Nanobody substitutions against a bacterial MmcQ-like protein

The most distinctive residue of this site was a loop tryptophan, right beside a lysine at the end of a strand. The target was a bacterial MmcQ-like protein, and the binder was a nanobody. All structures and binding changes here are a computational model's predictions, not laboratory observations.

Target sequence: MNLNKAKTFCRSLPGAIESVKWGEVLVFTVGEKMFACTDADGESNRISFKVEDERFLELSDRPGFVPAPYLARAKWVMIEDVKTVAEDEAKALLRRSYELVFAKLSKKMQREIGEQV

Starting nanobody: QLQLVESGGGLVQPGGSLRLSCEASGFTSSKYDPGWYRQAPGKQRELVAFIVNGDLYIYADSVKGRFTISRDNAKNTVYLQMNSLRPEDTAIYYCAADVYESGGYITYWGKGTPVTVSS

Co-folded model of the target and the binder:
């Protein structure tokens, strides 16, 4: 996987919006809730996202994965370099993060996003 | 009108504790990400702690393990518990709210509450 493809995939998800937070973090949101983030300047190949509570330890212990800086308590992991992860797997992880966040949106918001697609 | 009002700042000895409060008015409690920044004299304003998505607790490395951010949605109030304070924590502490708006986040600021840590 490469970072530009990862960003493009995040943007392609229904109702996903890309914006900058804290002046330096590129964030991807659905229903105003963040599901992925990376460096705004593209100075690294890292990306962070939410995982299931029951998968957090497994994924955090994997080579090239760490608990996301600042976000580990919320069960976020970071891929230190997306080039080390197969494209299909990176997309599956990012899609799953989106799904976890989407499922917590209000029913009204879920319907509104579904109607945009 | 959107308003953030900080309180709880003051003078404290090294190793001491303070609890900052920020009361938000005009905000829908589920529609913004609250947090704290600080600015020491002659330095840029820096992020201290934030709550994102309602459940993502973010801390600067310099305060991790010593500071705790929390939120009381019923009172529309955000707290910063500051323990094991050091002289380097001396700054004006600003309550902040990131509101999602067209084209990105807009940050609203409180007036600041000064914190001085000195022997």

Numbering is sequential along each chain and follows no antibody scheme. At the start, the binder's Leu47, Phe50, Val52 and Ile58 surrounded target Trp22, while its Asp33 and Asp98 formed salt bridges with target Lys21. Each round made substitutions in the parent, meaning the best nanobody up to that point.

1. p.Leu56Ile + p.Tyr59Thr + p.Gly104Gln was predicted to leave complex formation about the same. In CDR2, Leu56 had rested against target Leu71, Ala74 and Trp76, and isoleucine kept the latter two. Binder positions 59 and 104 still only grazed the target, while Asp98 gained packing against target Lys21. The parent stayed.

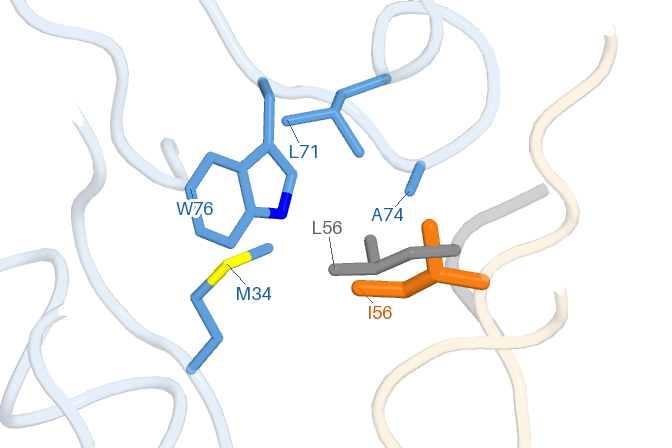
p.Leu56Ile, with the old side chain in gray, the new one in orange, and target Met34, Leu71, Ala74 and Trp76 in blue. Here and below, any dashes link polar atoms that lie close in one sampled model; some don't hold up in repeat predictions, and the text doesn't count them.

2. The binder received p.Phe50Tyr + p.Tyr59Leu, and the predicted outcome for binding was a decline. Phe50 had lain against target Trp22, while Tyr59 only brushed target Tyr70. A hydroxyl may fit poorly beside the tryptophan, but the variant had no reliable placement in which to check that. The parent was kept.

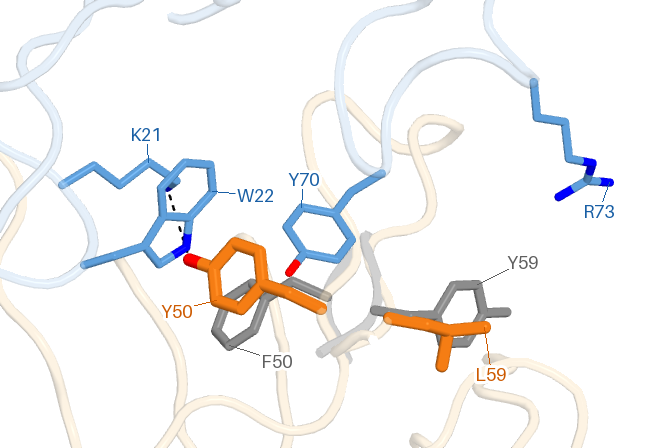
p.Phe50Tyr + p.Tyr59Leu, with target Lys21, Trp22, Tyr70 and Arg73.

3. Per the model, p.Ser30Asp + p.Leu56Ile probably left recognition of the target intact. Position 30 in CDR1 went from a glancing contact to a backbone hydrogen bond with target Lys33, and this time Ile56 kept all of leucine's partners. The added bond brought no evident benefit, so the parent stood.

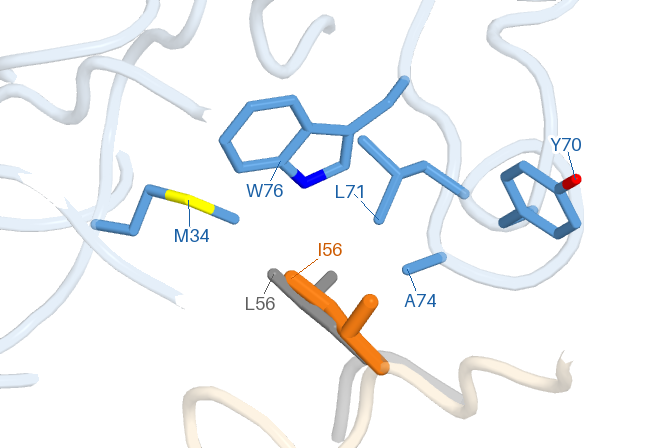
p.Leu56Ile, with target Leu71, Ala74 and Trp76.

4. With p.Asn53Asp + p.Tyr100Phe, predicted binding got worse, and the pair was dropped. Asn53 in CDR2 had nestled against target Lys33 and Met34 and hydrogen-bonded to the Met34 backbone, while Tyr100 in CDR3 had met target Ile17 and Glu32. The variant's position was uncertain. One possible cause is that aspartate lacks asparagine's side-chain hydrogen bond donor.

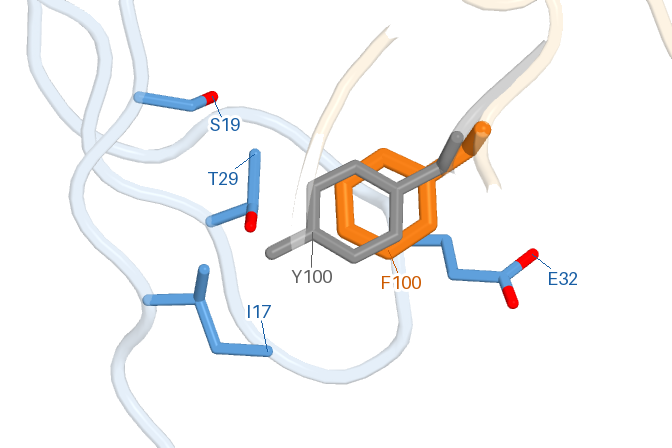
p.Tyr100Phe, with target Ile17, Ser19, Thr29 and Glu32.

5. p.Asn53Asp + p.Tyr57Ile likely disfavored complex formation in the model, and the parent remained. Again no dependable arrangement emerged. Since Tyr57 had only skimmed target Tyr70, suspicion fell on the substitution shared with round 4, which would put a charge against the target's backbone.

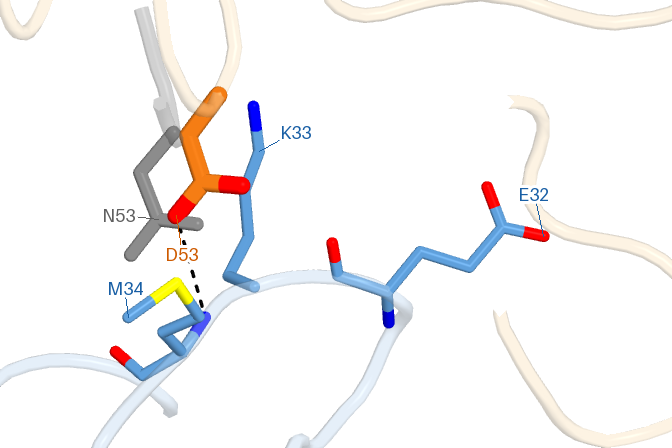
p.Asn53Asp, with target Glu32, Lys33 and Met34.

6. The next change was p.Asn53Arg + p.Leu56Val, and the computed outcome was a steep decline. The discarded variant could not be placed with confidence. Arginine may be too long for asparagine's spot beside target Met34, and valine may fall short of the hydrophobic patch around target Trp76.

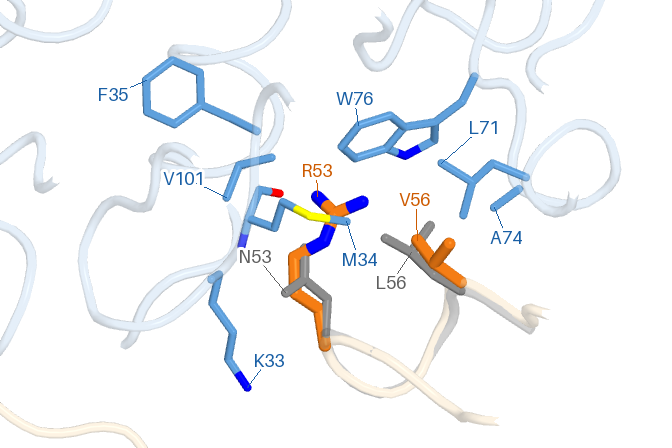
p.Asn53Arg + p.Leu56Val laid onto the parent's pose, with target Lys33, Met34, Leu71 and Trp76.

7. Per the model, p.Ser30Tyr + p.Tyr105Thr probably left recognition as it was, and the parent held. Neither new residue touched the target steadily, so Tyr105's packing against target Lys21 was gone. Binder Tyr100 gained a hydrogen bond to that lysine while leaving target Ile17, which may have compensated.

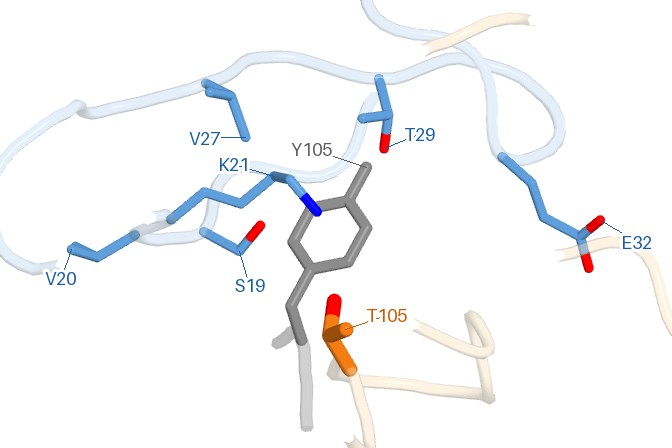
p.Tyr105Thr, with target Ser19, Lys21, Val27 and Thr29.

8. When it came to p.Ser30Asp + p.Asn53Leu + p.Asp55Gln, predicted binding got much worse. No trustworthy complex emerged, and nothing was kept. Asp30 had been tolerated in round 3, and Asp55 hardly reached target Ala74. That left Leu53 as the main suspect, since its side chain cannot hydrogen-bond to the target's backbone.

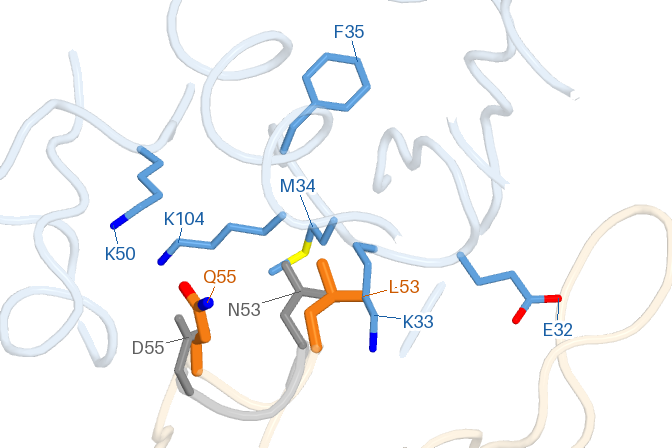
p.Asn53Leu + p.Asp55Gln laid onto the parent's pose, with target Glu32, Lys33, Met34 and Phe35.

9. p.Tyr59Thr + p.Tyr100Leu likely favored complex formation in the model, and this variant became the parent. Leu100 kept tyrosine's contact with target Glu32 but traded target Ile17 for Thr29, and binder Tyr105 picked up target Ser19. Thr59 remained marginal. CDR3 may have settled better against the target's strands, although neither substitution was tested alone.

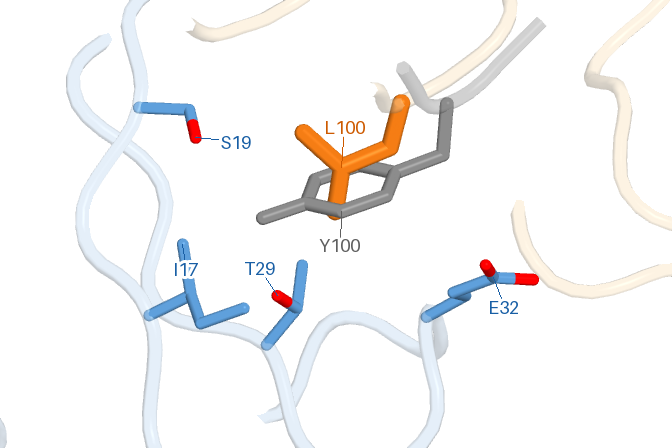
p.Tyr100Leu, with target Ile17, Ser19, Thr29 and Glu32.

10. The new parent received p.Asn53Phe + p.Thr59Trp, and the predicted outcome was a large decline. The variant had no convincing placement and was set aside. Thr59 had scarcely met target Tyr70, so the simpler explanation is a bulky ring replacing the amide that bonded to target Met34, though the tryptophan may also have hurt.

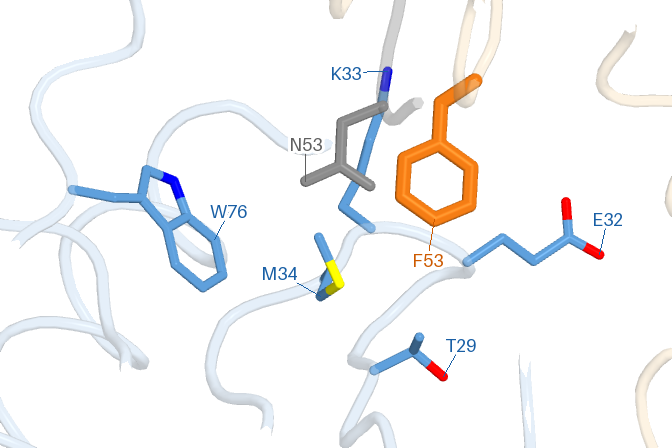
p.Asn53Phe, with target Glu32, Lys33, Met34 and Trp76.

11. Per the model, p.Phe50Asn + p.Asn53Ser probably impaired recognition, so the parent stayed. Asn50 replaced packing against target Trp22 with a hydrogen bond. Ser53 made backbone-mediated hydrogen bonds with target Glu32 and Lys33 but let go of Met34. Binder Asp61 also lost its hydrogen bond to target Tyr70, and Tyr105 its contact with target Val27. The new polar contacts apparently could not cover these losses.

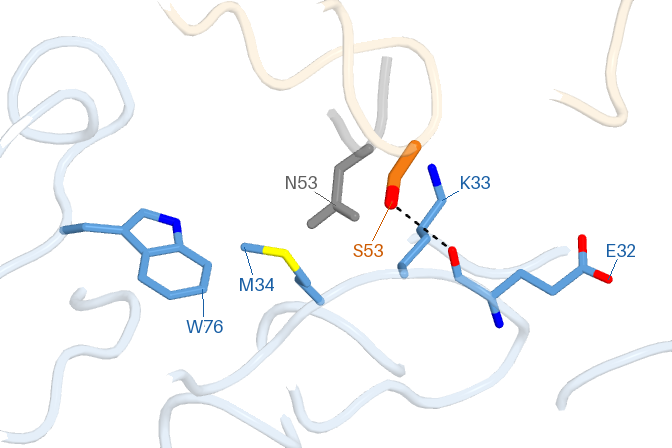
p.Asn53Ser, with target Glu32, Lys33, Met34 and Trp76.

12. With p.Lys31Asn + p.Tyr105Phe, modelled binding got worse, and neither was retained. Lys31 in CDR1 had formed a salt bridge with target Glu32, which the shorter, neutral asparagine hardly reached. Phe105 kept target Lys21 and Val27 and exchanged Ser19 for Thr29. The lost charge pair looked the likelier cost.

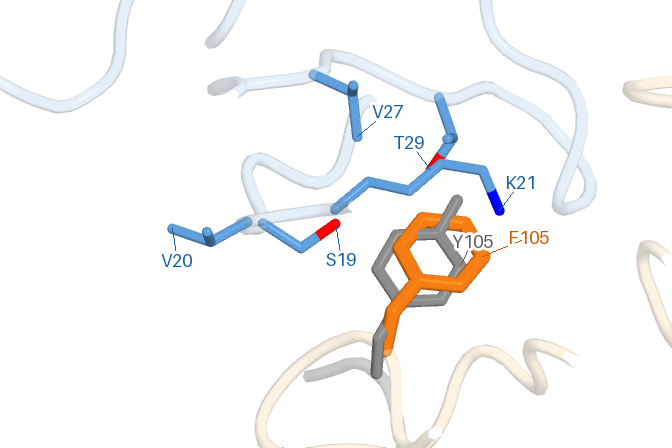
p.Tyr105Phe, with target Ser19, Lys21, Val27 and Thr29.

13. p.Lys31Leu + p.Asp33Glu + p.Val52Ile was predicted to disfavor complex formation strongly, and the parent stood. The substitutions removed the charge facing target Glu32, lengthened an acid paired with target Lys21, and added bulk against target Trp22 and Met34. The variant's geometry was unreliable, and any of the three could have contributed.

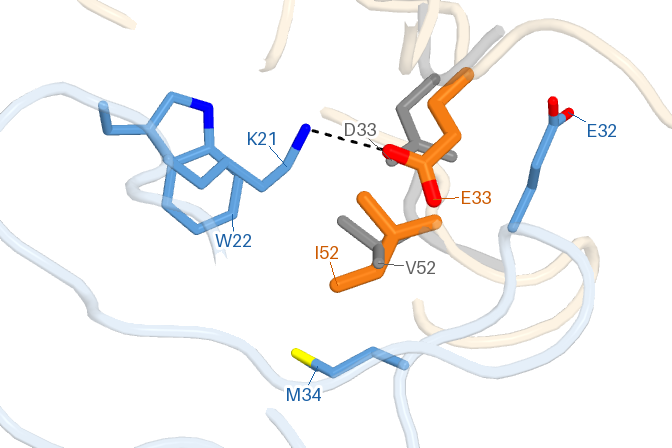
p.Val52Ile + p.Asp33Glu, with target Lys21, Trp22, Glu32 and Met34.

14. The binder was given p.Ser30Trp + p.Phe50Asp + p.Ile58Val, and the computed outcome was a decline. Trp30 stayed peripheral. Asp50 still touched target Trp22, adding a hydrogen bond to it and a salt bridge to target Lys21. Val58 kept target Trp22 but lost Tyr70 and Leu71. Reduced hydrophobic coverage and the cost of burying a carboxylate may have outweighed the new bonds. The parent was unchanged.

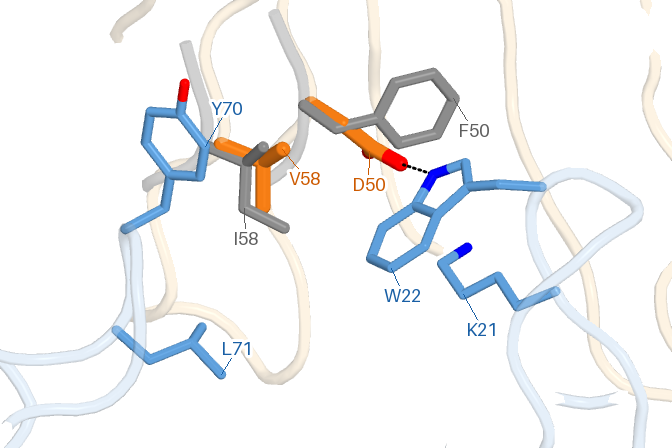
p.Ile58Val + p.Phe50Asp, with target Lys21, Trp22, Tyr70 and Leu71.

15. Per the model, p.Ser30Asp + p.Leu56Ile probably enhanced recognition, and both were carried forward. Asp30 again made a backbone hydrogen bond with target Lys33, while position 56 kept target Trp76 and shifted from Leu71 to Ala74. The same pair had been neutral in round 3, before the binder carried Thr59 and Leu100. Background therefore seemed to matter, though the contacts did not show why.

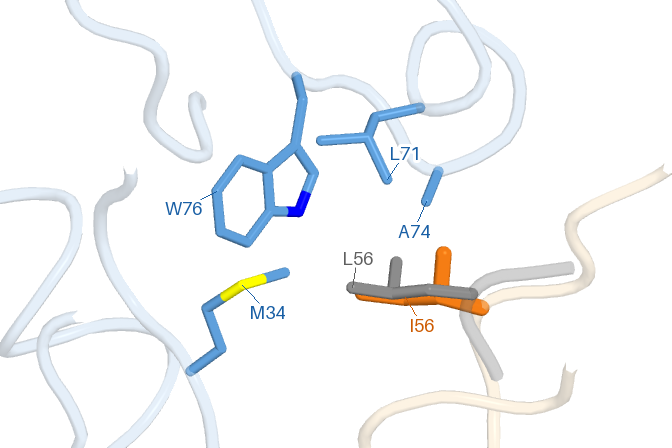
p.Leu56Ile, with target Met34, Leu71, Ala74 and Trp76.

16. As for p.Lys31Ser + p.Phe50Leu, predicted binding got worse, and the pair was dropped. Ser31 gave up the salt bridge to target Glu32. Leu50 still lay against target Trp22, and Ile56 regained target Leu71. The missing charge echoed round 12, but losing the aromatic ring could have mattered too.

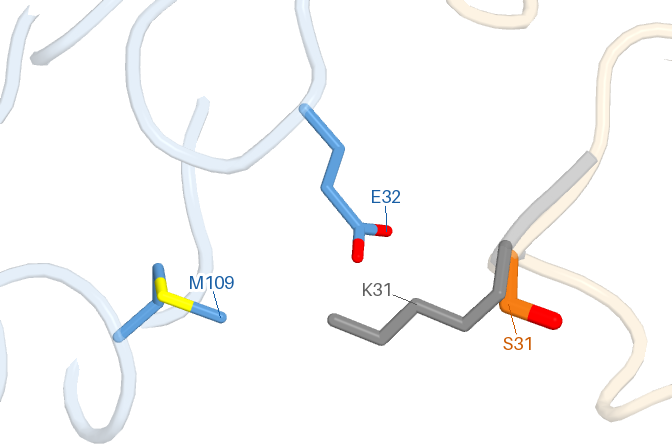
p.Lys31Ser, with target Glu32 and Met109.

17. p.Leu100Phe + p.Gly104Arg + p.Tyr105Met likely favored complex formation in the model, giving a new parent. Phe100 kept target Thr29 and Glu32, Arg104 made no lasting contact, and Met105 held target Ser19 and Lys21 but lost Val27. Binder Asp98 also lost a hydrogen bond to target Trp22. These contacts did not explain the gain, so a closer fit by the broad ring and flexible methionine is only a guess.

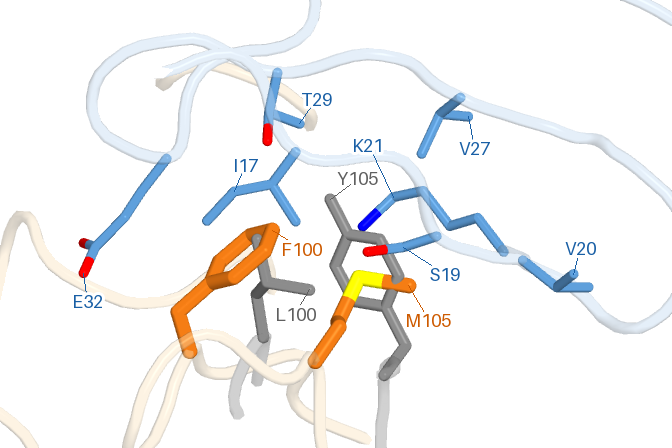
p.Tyr105Met + p.Leu100Phe, with target Ser19, Lys21, Val27, Thr29 and Glu32.

18. That parent received p.Asn53Phe + p.Met105Tyr, and the predicted outcome was a sharp decline. The variant found no well-defined seat and was discarded. Tyr105 had served in every earlier parent, which pointed to Phe53 and its inability to make asparagine's bond to target Met34, as in round 10.

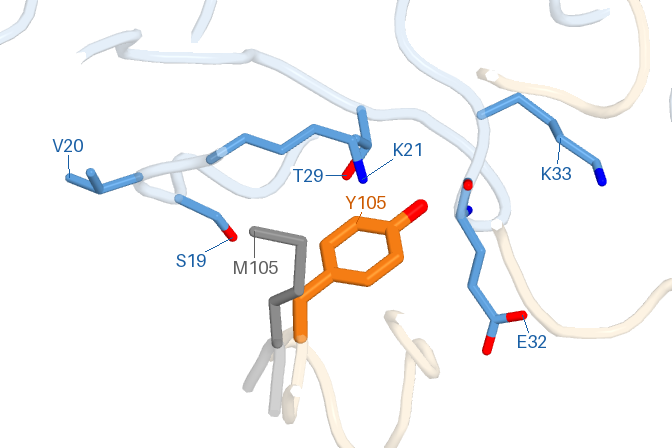
p.Met105Tyr laid onto the parent's pose, with target Ser19, Lys21, Thr29 and Glu32.

19. Per the model, p.Lys31Asn + p.Met105Phe probably impaired recognition severely, and the parent stayed. Asn31 lost the salt bridge to target Glu32, while Phe105 kept target Lys21 and left Ser19 for Val27 and Thr29. Binder Val52 came off target Met34, and Phe100 off target Thr29. Those wider losses may explain why the same two residues cost more here than in round 12.

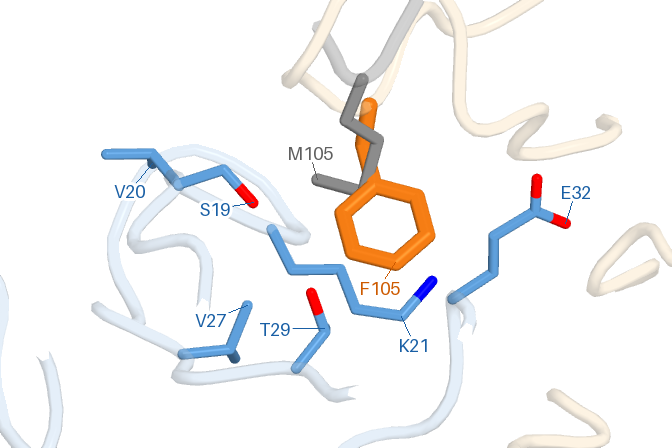
p.Met105Phe, with target Ser19, Lys21, Val27 and Thr29.

The best design overall came from round 17 and was predicted to bind far better than the start, with a confidently modelled interface. Relative to the start, it carried p.Ser30Asp + p.Leu56Ile + p.Tyr59Thr + p.Tyr100Phe + p.Gly104Arg + p.Tyr105Met.

Final nanobody: QLQLVESGGGLVQPGGSLRLSCEASGFTSDKYDPGWYRQAPGKQRELVAFIVNGDIYITADSVKGRFTISRDNAKNTVYLQMNSLRPEDTAIYYCAADVFESGRMITYWGKGTPVTVSS

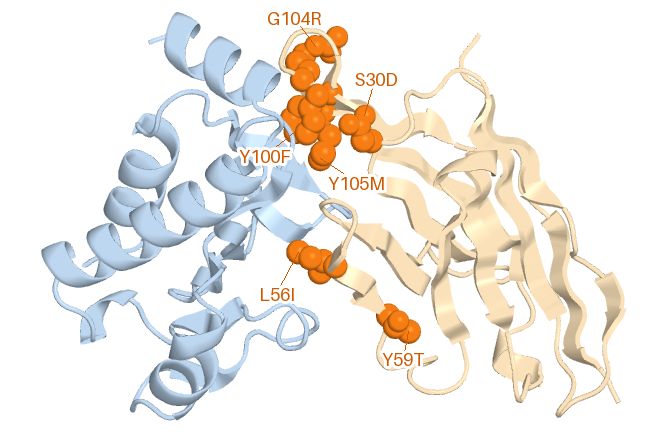
The whole final complex, with the target in pale blue, the binder in pale orange, and side chains that differ from the start as orange spheres.

So what does this target want? Substitutions always came in groups, so preferences at single positions are inferences. The predictions favor a hydrophobic cradle for target Trp22, built from binder Leu47, Phe50, Val52 and Ile58, with Ile58 also reaching target Tyr70 and Leu71. Around it they favor matched charges: binder Asp33 and Asp98 for target Lys21, and binder Lys31 for target Glu32. They also favor asparagine at binder position 53, whose compact, neutral amide bonded to the backbone of target Met34.

The binder's edges allowed more variety. The preferred combination had Asp30 beside target Lys33, Ile56 against target Ala74 and Trp76, and hydrophobic Phe100 and Met105 over the target's strands, while positions 59 and 104 made little contact.

The predictions argue against removing the binder's positive charge at 31, exchanging its Phe50 for something smaller or more polar, or replacing its Asn53, especially with arginine, leucine or phenylalanine. Every variant with one of those changes was predicted to bind worse than its parent, even when it gained new hydrogen bonds.